# Stepwise edits to a minibinder against an *Acinetobacter* DUF6984 protein

The target was the DUF6984 domain-containing protein from *Acinetobacter boissieri*.

Target sequence: MELLISDELLVNSMRKLTQSEIYIIDKLVNDSNLVIKLYTSLNNYFCEDSLDGGMGSIKILTNDYNTIVEPILKTVDVQLIYQDLDKSTVSITLLLDQDNNLKELDCFKMDFSPLCEPLNKNNPLSLVKLS

Starting binder sequence: MTSLLDYSEEEVAIIIYLAVQQAMLAQGIPDLEAIKKKAKEVIEEYLSADDEEKEEIQEILEEDSGFFDLLQ

This is the structural model for those sequences.
Amino acid sequence: MELLISDELLVNSMRKLTQSEIYIIDKLVNDSNLVIKLYTSLNNYFCEDSLDGGMGSIKILTNDYNTIVEPILKTVDVQLIYQDLDKSTVSITLLLDQDNNLKELDCFKMDFSPLCEPLNKNNPLSLVKLS
Amino acid sequence: MTSLLDYSEEEVAIIIYLAVQQAMLAQGIPDLEAIKKKAKEVIEEYLSADDEEKEEIQEILEEDSGFFDLLQ
Repeated sequence: MELLISDELLVNSMRKLTQSEIYIIDKLVNDSNLVIKLYTSLNNYFCEDSLDGGMGSIKILTNDYNTIVEPILKTVDVQLIYQDLDKSTVSITLLLDQDNNLKELDCFKMDFSPLCEPLNKNNPLSLVKLS
Repeated sequence: MTSLLDYSEEEVAIIIYLAVQQAMLAQGIPDLEAIKKKAKEVIEEYLSADDEEKEEIQEILEEDSGFFDLLQ
């Protein structure tokens, strides 16, 4: 009965990161001047899609719920930029809490349309420093 | 201070998005759907405005966001 309602409400499922998401997150982590905390290998993280209009943003989950959960506070000091198949520019960065734990991969497509294809590590990515 | 008039429309959209995001995060609003909805409104208003109005919008963004301080 309540499962029939789910056809009208897309409920994001918890999932593992794709290989392209791992590549992109790893590049942002390694190119940042911030020391970003990873509690395990990125292959072991879980995530769920953000409700952002299909732009590819994901909420990064942790299984360490025995500690105080900190809010998203800031973005990293780098971004990756590429063009989607429709030529619209996509900007990708990471959102962190105060202690530099991963909270969200933030994908912004400038025309606000959904991504034409999922994030793909083979796209030409340009690194931009924010400071 | 750098004027947004010197940037391309693509660069401006990204800069305004980040400024709106920073302002809303500072208010304790981390919801990317809400942030993107607000950013769309601001970006559309900016891109349709004449140059004088564009400068006024930038001044508001600078007051509401610490992001422009990081650009300098």

Every structure and every effect on binding described here came from computation rather than experiment.

## 1. p.Ile14Leu and p.Leu18Ile

Both edits lay in binder helix 1, where Ile14 rested against target Ser91 and Leu18 grazed target Gln79 and Leu130. Predicted affinity was essentially unchanged, and the starting design remained the baseline. Leu14 leaned on target Met110, which binder Ala13 no longer contacted, while Ile18 only brushed target Gln79. These similar hydrophobic side chains probably traded one modest contact for another.

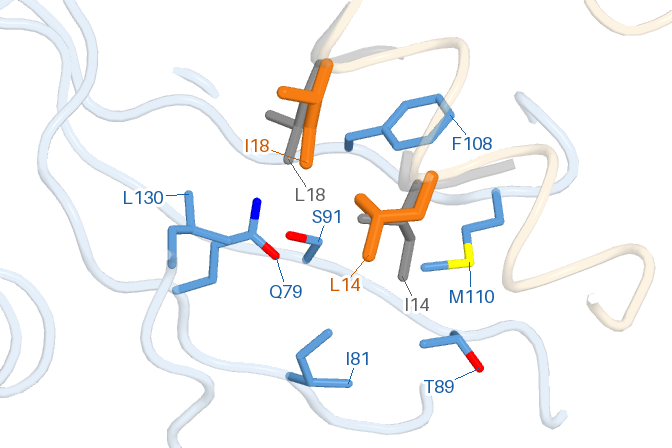
Edits p.Ile14Leu and p.Leu18Ile, with old side chains in gray, new ones in orange, and target residues including Gln79, Ser91 and Met110 in blue. Dashes in these pictures mark polar contacts in a single prediction; the text follows the consensus of the predictions, so the two can differ.

## 2. p.Leu32Tyr and p.Leu70Thr

Binder Leu32, in helix 2, lay against target Glu104 and Asp106, while binder loop residue Leu70 skimmed target Leu130 and Ser131. The mutant had lower predicted affinity and was dropped. Tyr32 hydrogen-bonded to target Glu104 and reached target Lys59 and Leu95, but left Asp106. Binder Lys36 also lost its salt bridge to target Asp106 and its contact with target Phe108, suggesting that the larger ring disturbed its neighbor.

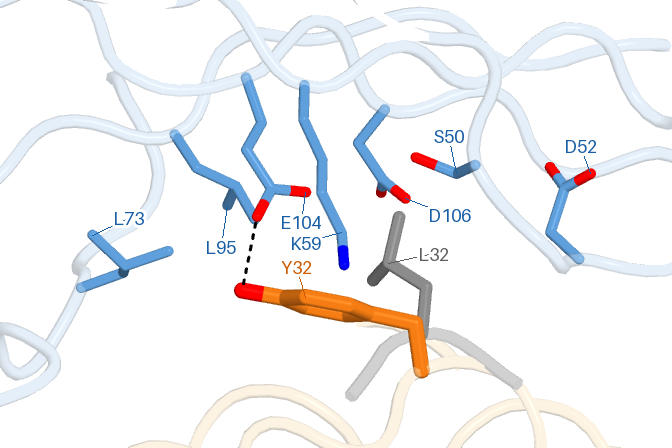
Edit p.Leu32Tyr beside target Lys59, Leu95, Glu104 and Asp106.

## 3. p.Glu10Asn and p.Lys36Trp

In binder helix 1, Glu10 hydrogen-bonded to target Thr89 and touched target Met110. In helix 2, Lys36 formed salt bridges with target Asp52 and Asp106, hydrogen-bonded to the target's Ser57 and Cys107 backbone, and lay against its Met55 and Phe108. Predicted affinity was far lower, so the baseline stood. Neither new residue could be placed reliably, leaving no contacts to interpret, although a bulky, uncharged indole would plausibly fit that acidic site poorly.

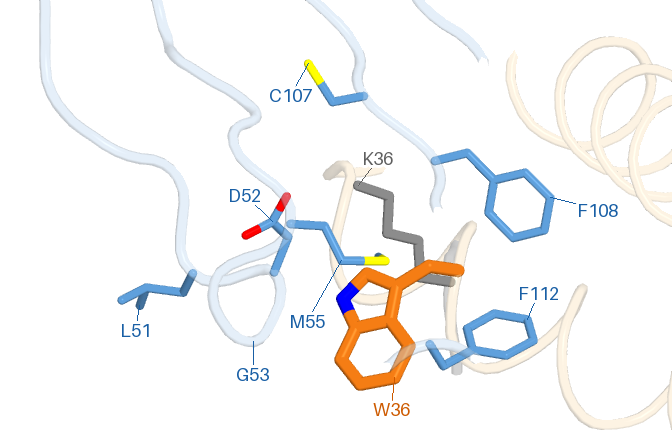
Edit p.Lys36Trp with target Asp52, Met55, Cys107 and Phe108.

## 4. p.Leu32Val and p.Glu33Asp

Binder Leu32 contacted target Glu104 and Asp106, and its helix 2 neighbor Glu33 scarcely reached target Leu51. Shortening both gave lower predicted affinity, and neither edit was kept. Asp33 settled against target Leu51, while Val32 retained only target Glu104. Valine's shorter reach, or the weaker helix preference of both replacements, may have been responsible.

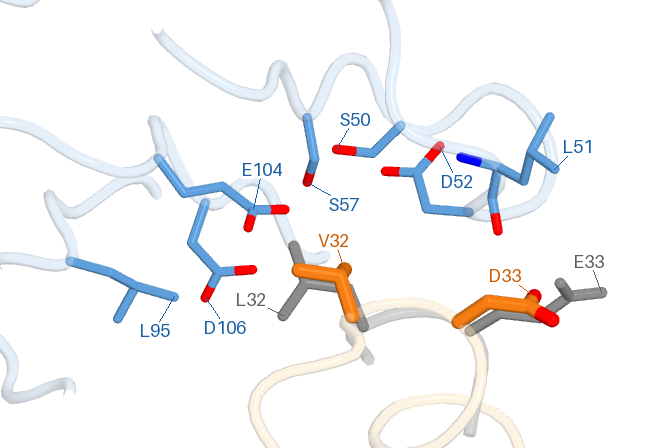
Edits p.Leu32Val and p.Glu33Asp near target Leu51, Glu104 and Asp106.

## 5. p.Leu32Met and p.Lys36Gln

This mutant replaced binder Leu32, next to target Glu104 and Asp106, and binder Lys36, which bridged target Asp52 and Asp106. It was discarded with much lower predicted affinity. Met32 shifted to target Leu95, and Gln36 made only glancing contacts. Loss of the lysine's salt bridges and hydrogen bonds was a likely contributor, though the edits were not tested separately.

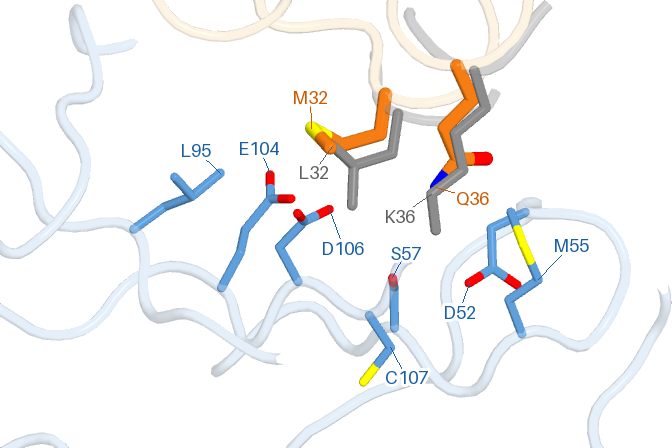
Edits p.Lys36Gln and p.Leu32Met among target Asp52, Ser57, Leu95 and Asp106.

## 6. p.Leu25Arg and p.Glu33Ser

Leu25, in binder helix 1, made a hydrophobic contact with target Ile72, and binder Glu33 brushed target Leu51. Predicted affinity came out lower, leaving the baseline in place. Arg25 gave up Ile72 for a salt bridge with target Glu104, which binder Leu32 stopped touching, and Ser33 stayed peripheral. The new charge pair apparently did not repay the lost packing.

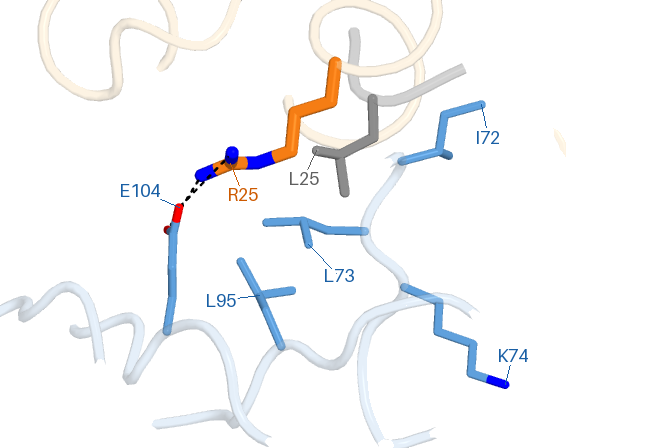
Edit p.Leu25Arg with target Ile72, Leu95 and Glu104.

## 7. p.Ala13Arg and p.Leu70Lys

Ala13, in binder helix 1, sat against target Met110, and binder Leu70 lightly touched target Leu130 and Ser131. Predicted affinity was higher, and this mutant became the baseline. Arg13 still lay against Met110 and added a hydrogen bond to its backbone, while binder Leu32 gained target Leu95. Lys70 had no lasting partner, making the long, hydrogen-donating arginine the likelier, though unproven, contributor.

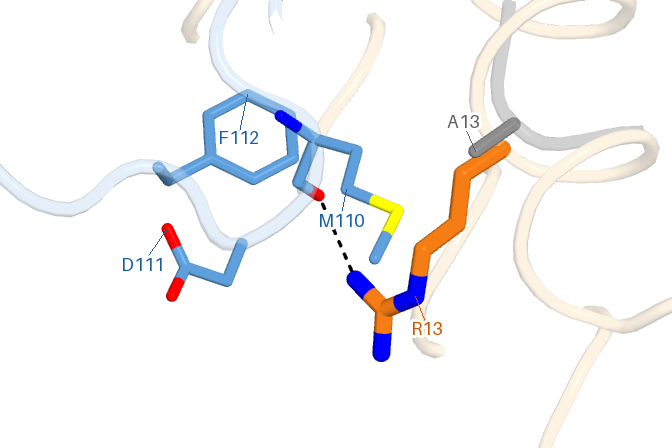
Edit p.Ala13Arg beside target Met110, Asp111 and Phe112.

## 8. p.Glu33Arg and p.Lys40Asn

In helix 2 of the new baseline, Glu33 rested on target Leu51 and Lys40 on target Phe112. The edits led to lower predicted affinity and were abandoned. Arg33 hardly reached Leu51, Asn40 still met Phe112, and binder Pro30 slid from target Ile72 to Leu73. Asparagine may have covered the aromatic ring less well than lysine's long hydrocarbon stem, but the contacts gave no clear cause.

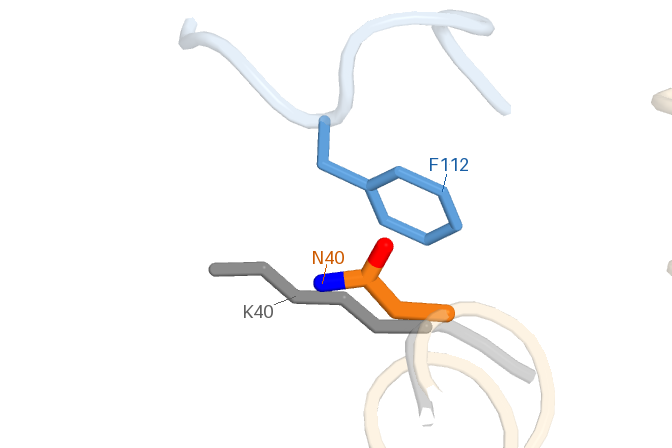
Edit p.Lys40Asn next to target Phe112.

## 9. p.Ile14Gln and p.Lys36Arg

Binder Ile14 now only skimmed target Gln79, Thr89, Ser91 and Phe108, while binder Lys36 held its network around target Asp52 and Asp106. Far lower predicted affinity ruled the mutant out. Yet Arg36 preserved the salt bridges and hydrogen bonds, and Gln14 hydrogen-bonded to target Gln79 and touched target Met110. Arginine did lose close packing with target Asp52 and Met55. A poorer fit of its broad guanidinium group, or the cost of burying a polar Gln14, might explain the result.

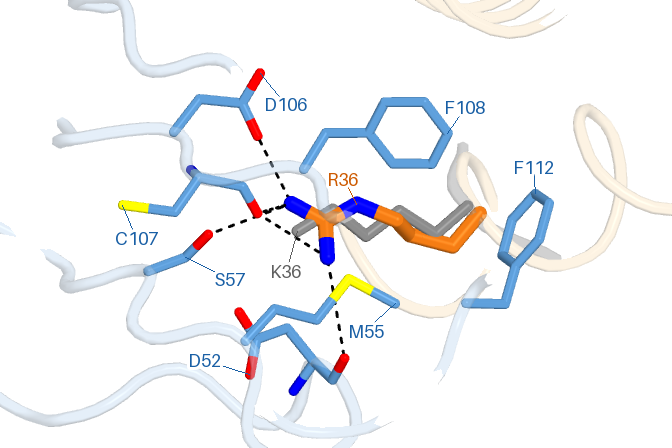
Edit p.Lys36Arg among target Asp52, Met55, Ser57 and Asp106.

## 10. p.Arg13Ala and p.Ile35Val

Binder Arg13 hydrogen-bonded to the backbone of target Met110, whereas Ile35, in binder helix 2, had no persistent target contact. Predicted affinity was lower, so both residues were retained. Ala13 touched Met110 without the hydrogen bond, and Val35 remained unengaged. This supported a role for that bond, although valine could also have altered the binder's internal packing.

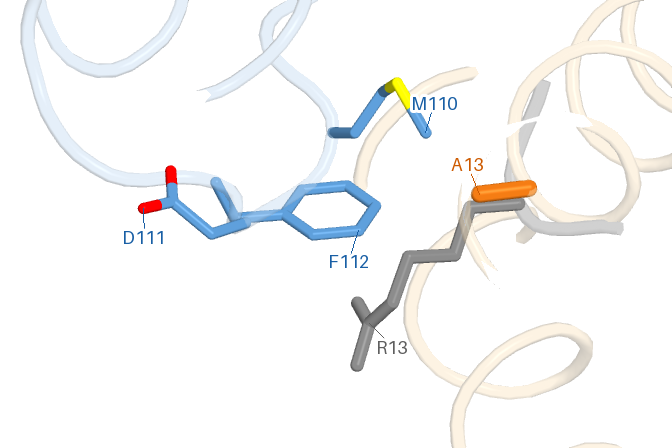
Edit p.Arg13Ala near target Met110, Asp111 and Phe112.

## 11. p.Leu18Thr and p.Leu32Lys

Binder Leu18 grazed target Gln79 and Leu130, and binder Leu32 lay against target Leu95, Glu104 and Asp106. Predicted affinity hardly moved, and the baseline was kept. Thr18 remained marginal. Lys32 formed salt bridges with target Glu104 and Asp106, but binder Lys36 lost its own bridge to Asp106 and its contact with target Phe108. The lysines perhaps competed for one carboxylate, so that gains and losses cancelled.

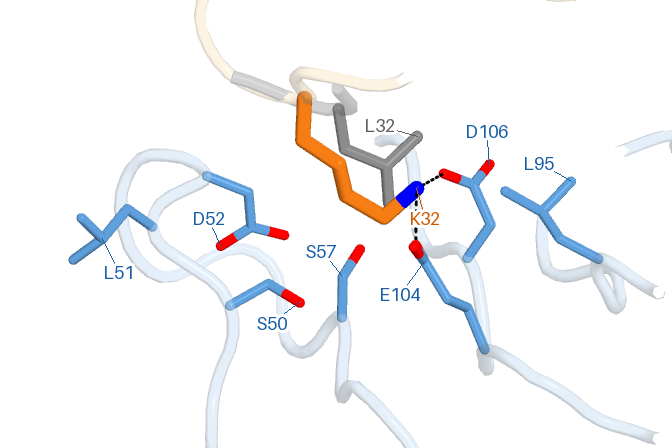
Edit p.Leu32Lys with target Asp52, Ser57, Glu104 and Asp106.

## 12. p.Gln21Arg and p.Glu33Gly

Gln21, in binder helix 1, hydrogen-bonded to target Asp106, and binder Glu33 contacted target Leu51. The pair gave higher predicted affinity and was carried forward. Arg21 formed a salt bridge with Asp106, hydrogen-bonded to target Thr75 and Thr93, and lay against target Leu95. Gly33 made only faint contacts. Arginine's charge and reach probably suited this site, though removing a glutamate near target Asp52 may also have helped.

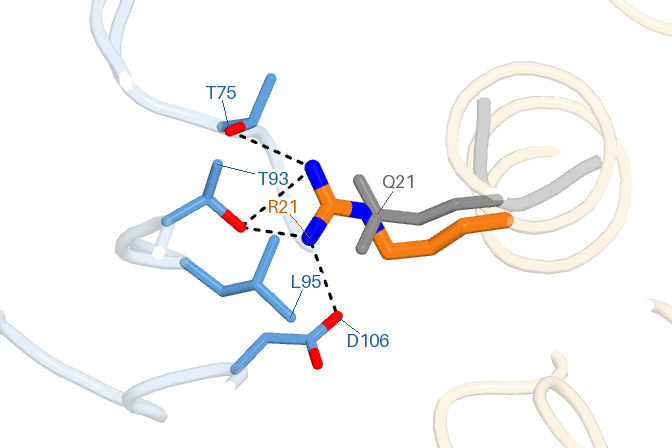
Edit p.Gln21Arg among target Thr75, Thr93, Leu95 and Asp106.

## 13. p.Glu10Ala and p.Leu18Asn

Binder Glu10 touched target Thr89 and Met110, hydrogen-bonding to the former, while binder Leu18 sat loosely by target Gln79 and Leu130. With higher predicted affinity, this mutant replaced the baseline. Ala10 kept only the Met110 contact, and Asn18 gained a hydrogen bond to Gln79. Binder Arg21 lost its hydrogen bond to target Thr93. The benefit could have come from pairing two amides, from removing a negative charge facing an acidic target, or from both.

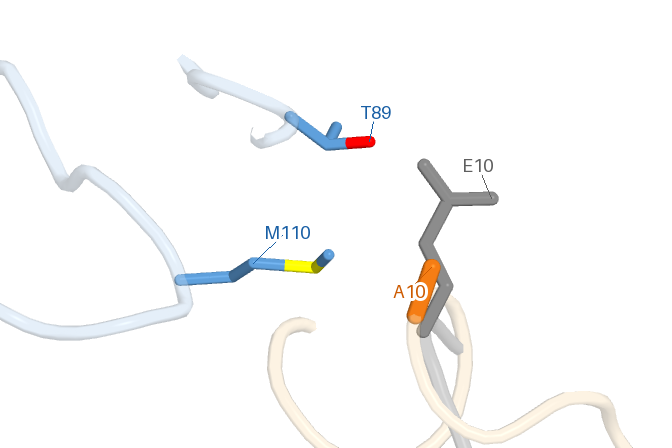
Edit p.Glu10Ala beside target Thr89 and Met110.

## 14. p.Leu25Phe and p.Lys70Glu

Binder Leu25 now nestled against target Leu73 and Leu95, and binder Lys70 had no stable partner. No appreciable change in predicted affinity followed, and the edits were not adopted. Phe25 met the same two leucines, while Glu70 just reached target Ser131. The hydrophobic patch seemed to accept a larger ring without rewarding it.

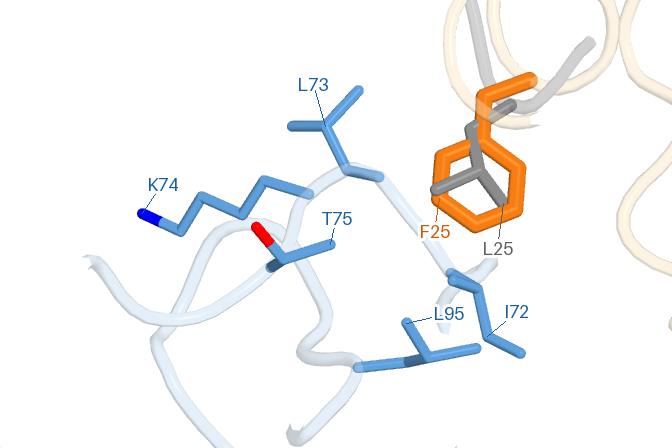
Edit p.Leu25Phe near target Ile72, Leu73 and Leu95.

## 15. p.Lys36Asn and p.Lys40Asn

Two lysines in binder helix 2 were replaced: Lys36, paired with target Asp52 and Asp106, and Lys40, resting on target Phe112. Predicted affinity was lower than for the baseline, which was retained. Both asparagines contacted Phe112, but the polar network at position 36 vanished, and binder Leu32 parted from target Glu104 and Asp106. Short, neutral asparagine presumably could not engage the acidic site.

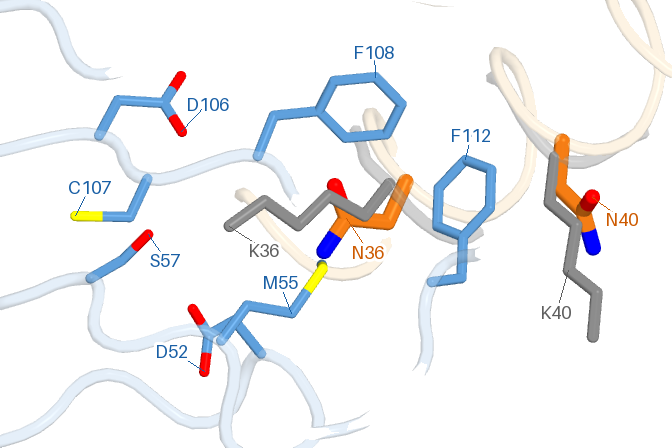
Edits p.Lys36Asn and p.Lys40Asn with target Asp52, Asp106 and Phe112.

## 16. p.Asn18His and p.Gly33Ser

Binder Asn18 hydrogen-bonded to target Gln79, and binder Gly33 lay at the fringe of target Leu51 and Asp52. The mutant roughly matched the baseline in predicted affinity and did not replace it. His18 kept the hydrogen bond and added packing with target Gln79 and Leu130, while Ser33 only brushed Leu51. The shared hydrogen bond may have mattered more than the extra surface.

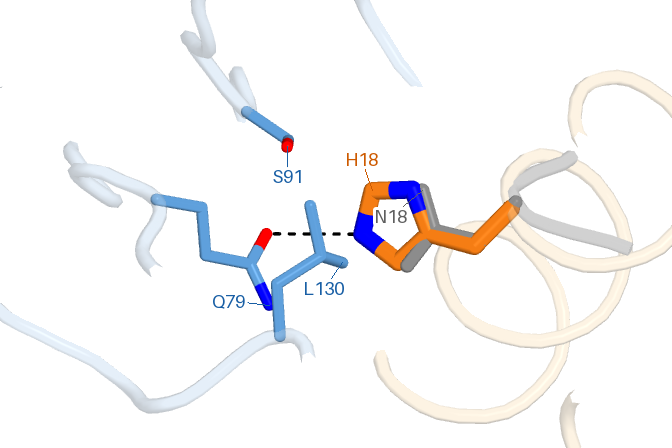
Edit p.Asn18His beside target Gln79, Ser91 and Leu130.

## 17. p.Arg21Thr and p.Lys36Asn

Binder Arg21 lay against target Thr75 and Thr93 and formed a salt bridge with target Asp106, while binder Lys36 bridged target Asp52 and Asp106. Predicted affinity was much lower, and the edits were rejected. Thr21 scarcely reached the target, and Asn36 contacted only target Phe112. Removing both positive partners of Asp106 was the probable cause.

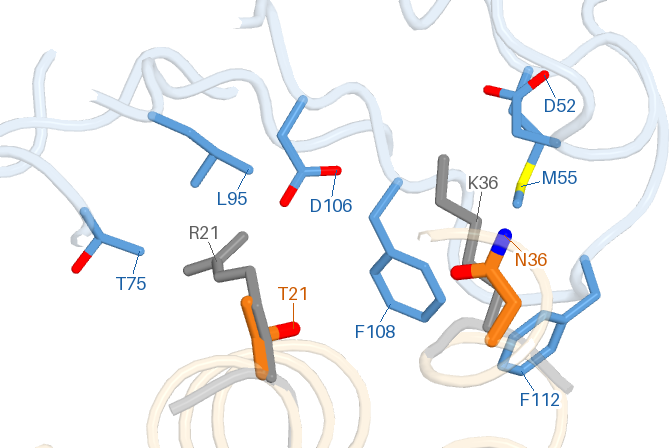
Edits p.Lys36Asn and p.Arg21Thr among target Asp52, Thr75, Asp106 and Phe112.

## Final design and target preferences

Mutant 13 was the best design overall, with a confidently modelled interface and far higher predicted affinity than the start. It carried p.Glu10Ala, p.Ala13Arg, p.Leu18Asn, p.Gln21Arg, p.Glu33Gly and p.Leu70Lys.

Final binder sequence: MTSLLDYSEAEVRIIIYNAVRQAMLAQGIPDLGAIKKKAKEVIEEYLSADDEEKEEIQEILEEDSGFFDKLQ

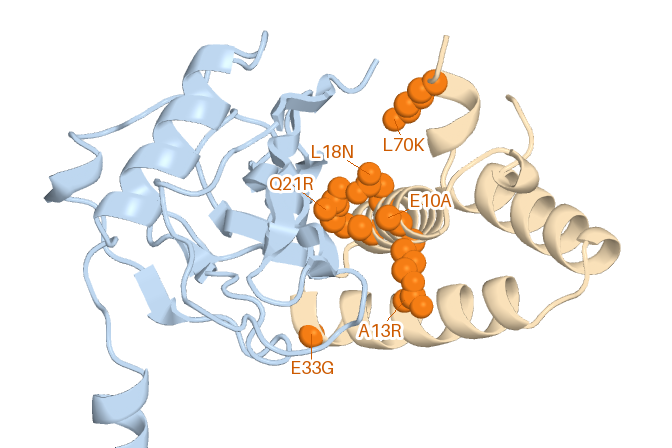
The final complex, with the target in pale blue, the binder in pale orange, and side chains differing from the start as orange spheres.

The predictions favored long, positive side chains facing the target's aspartates: binder Lys36 between Asp52 and Asp106, and binder Arg21 beside Asp106. Every mutant that replaced Lys36 had lower predicted affinity, even with arginine there. Around this center, the favored design used Arg13 to bond to the target's Met110 backbone and a polar residue at position 18, where histidine served about as well as asparagine, to bond to target Gln79.

For packing, the predictions favored leucine or phenylalanine at binder position 25, an aliphatic residue at 14, leucine at 32 (with lysine tolerated), and Lys40 against target Phe112. Binder Tyr17, on target Asp106 and Phe108, belonged to the interface along with binder Pro30 and Ile43, but none of them was varied. Small residues sufficed at binder positions 10 and 33, and position 70 appeared permissive.

Because edits came in pairs, these individual preferences remained inferences. Taken together, the predictions argued against replacing Lys36, shortening Arg21 or Lys40, placing tyrosine, valine or methionine at position 32, or giving up hydrophobic packing at position 25 for a salt bridge.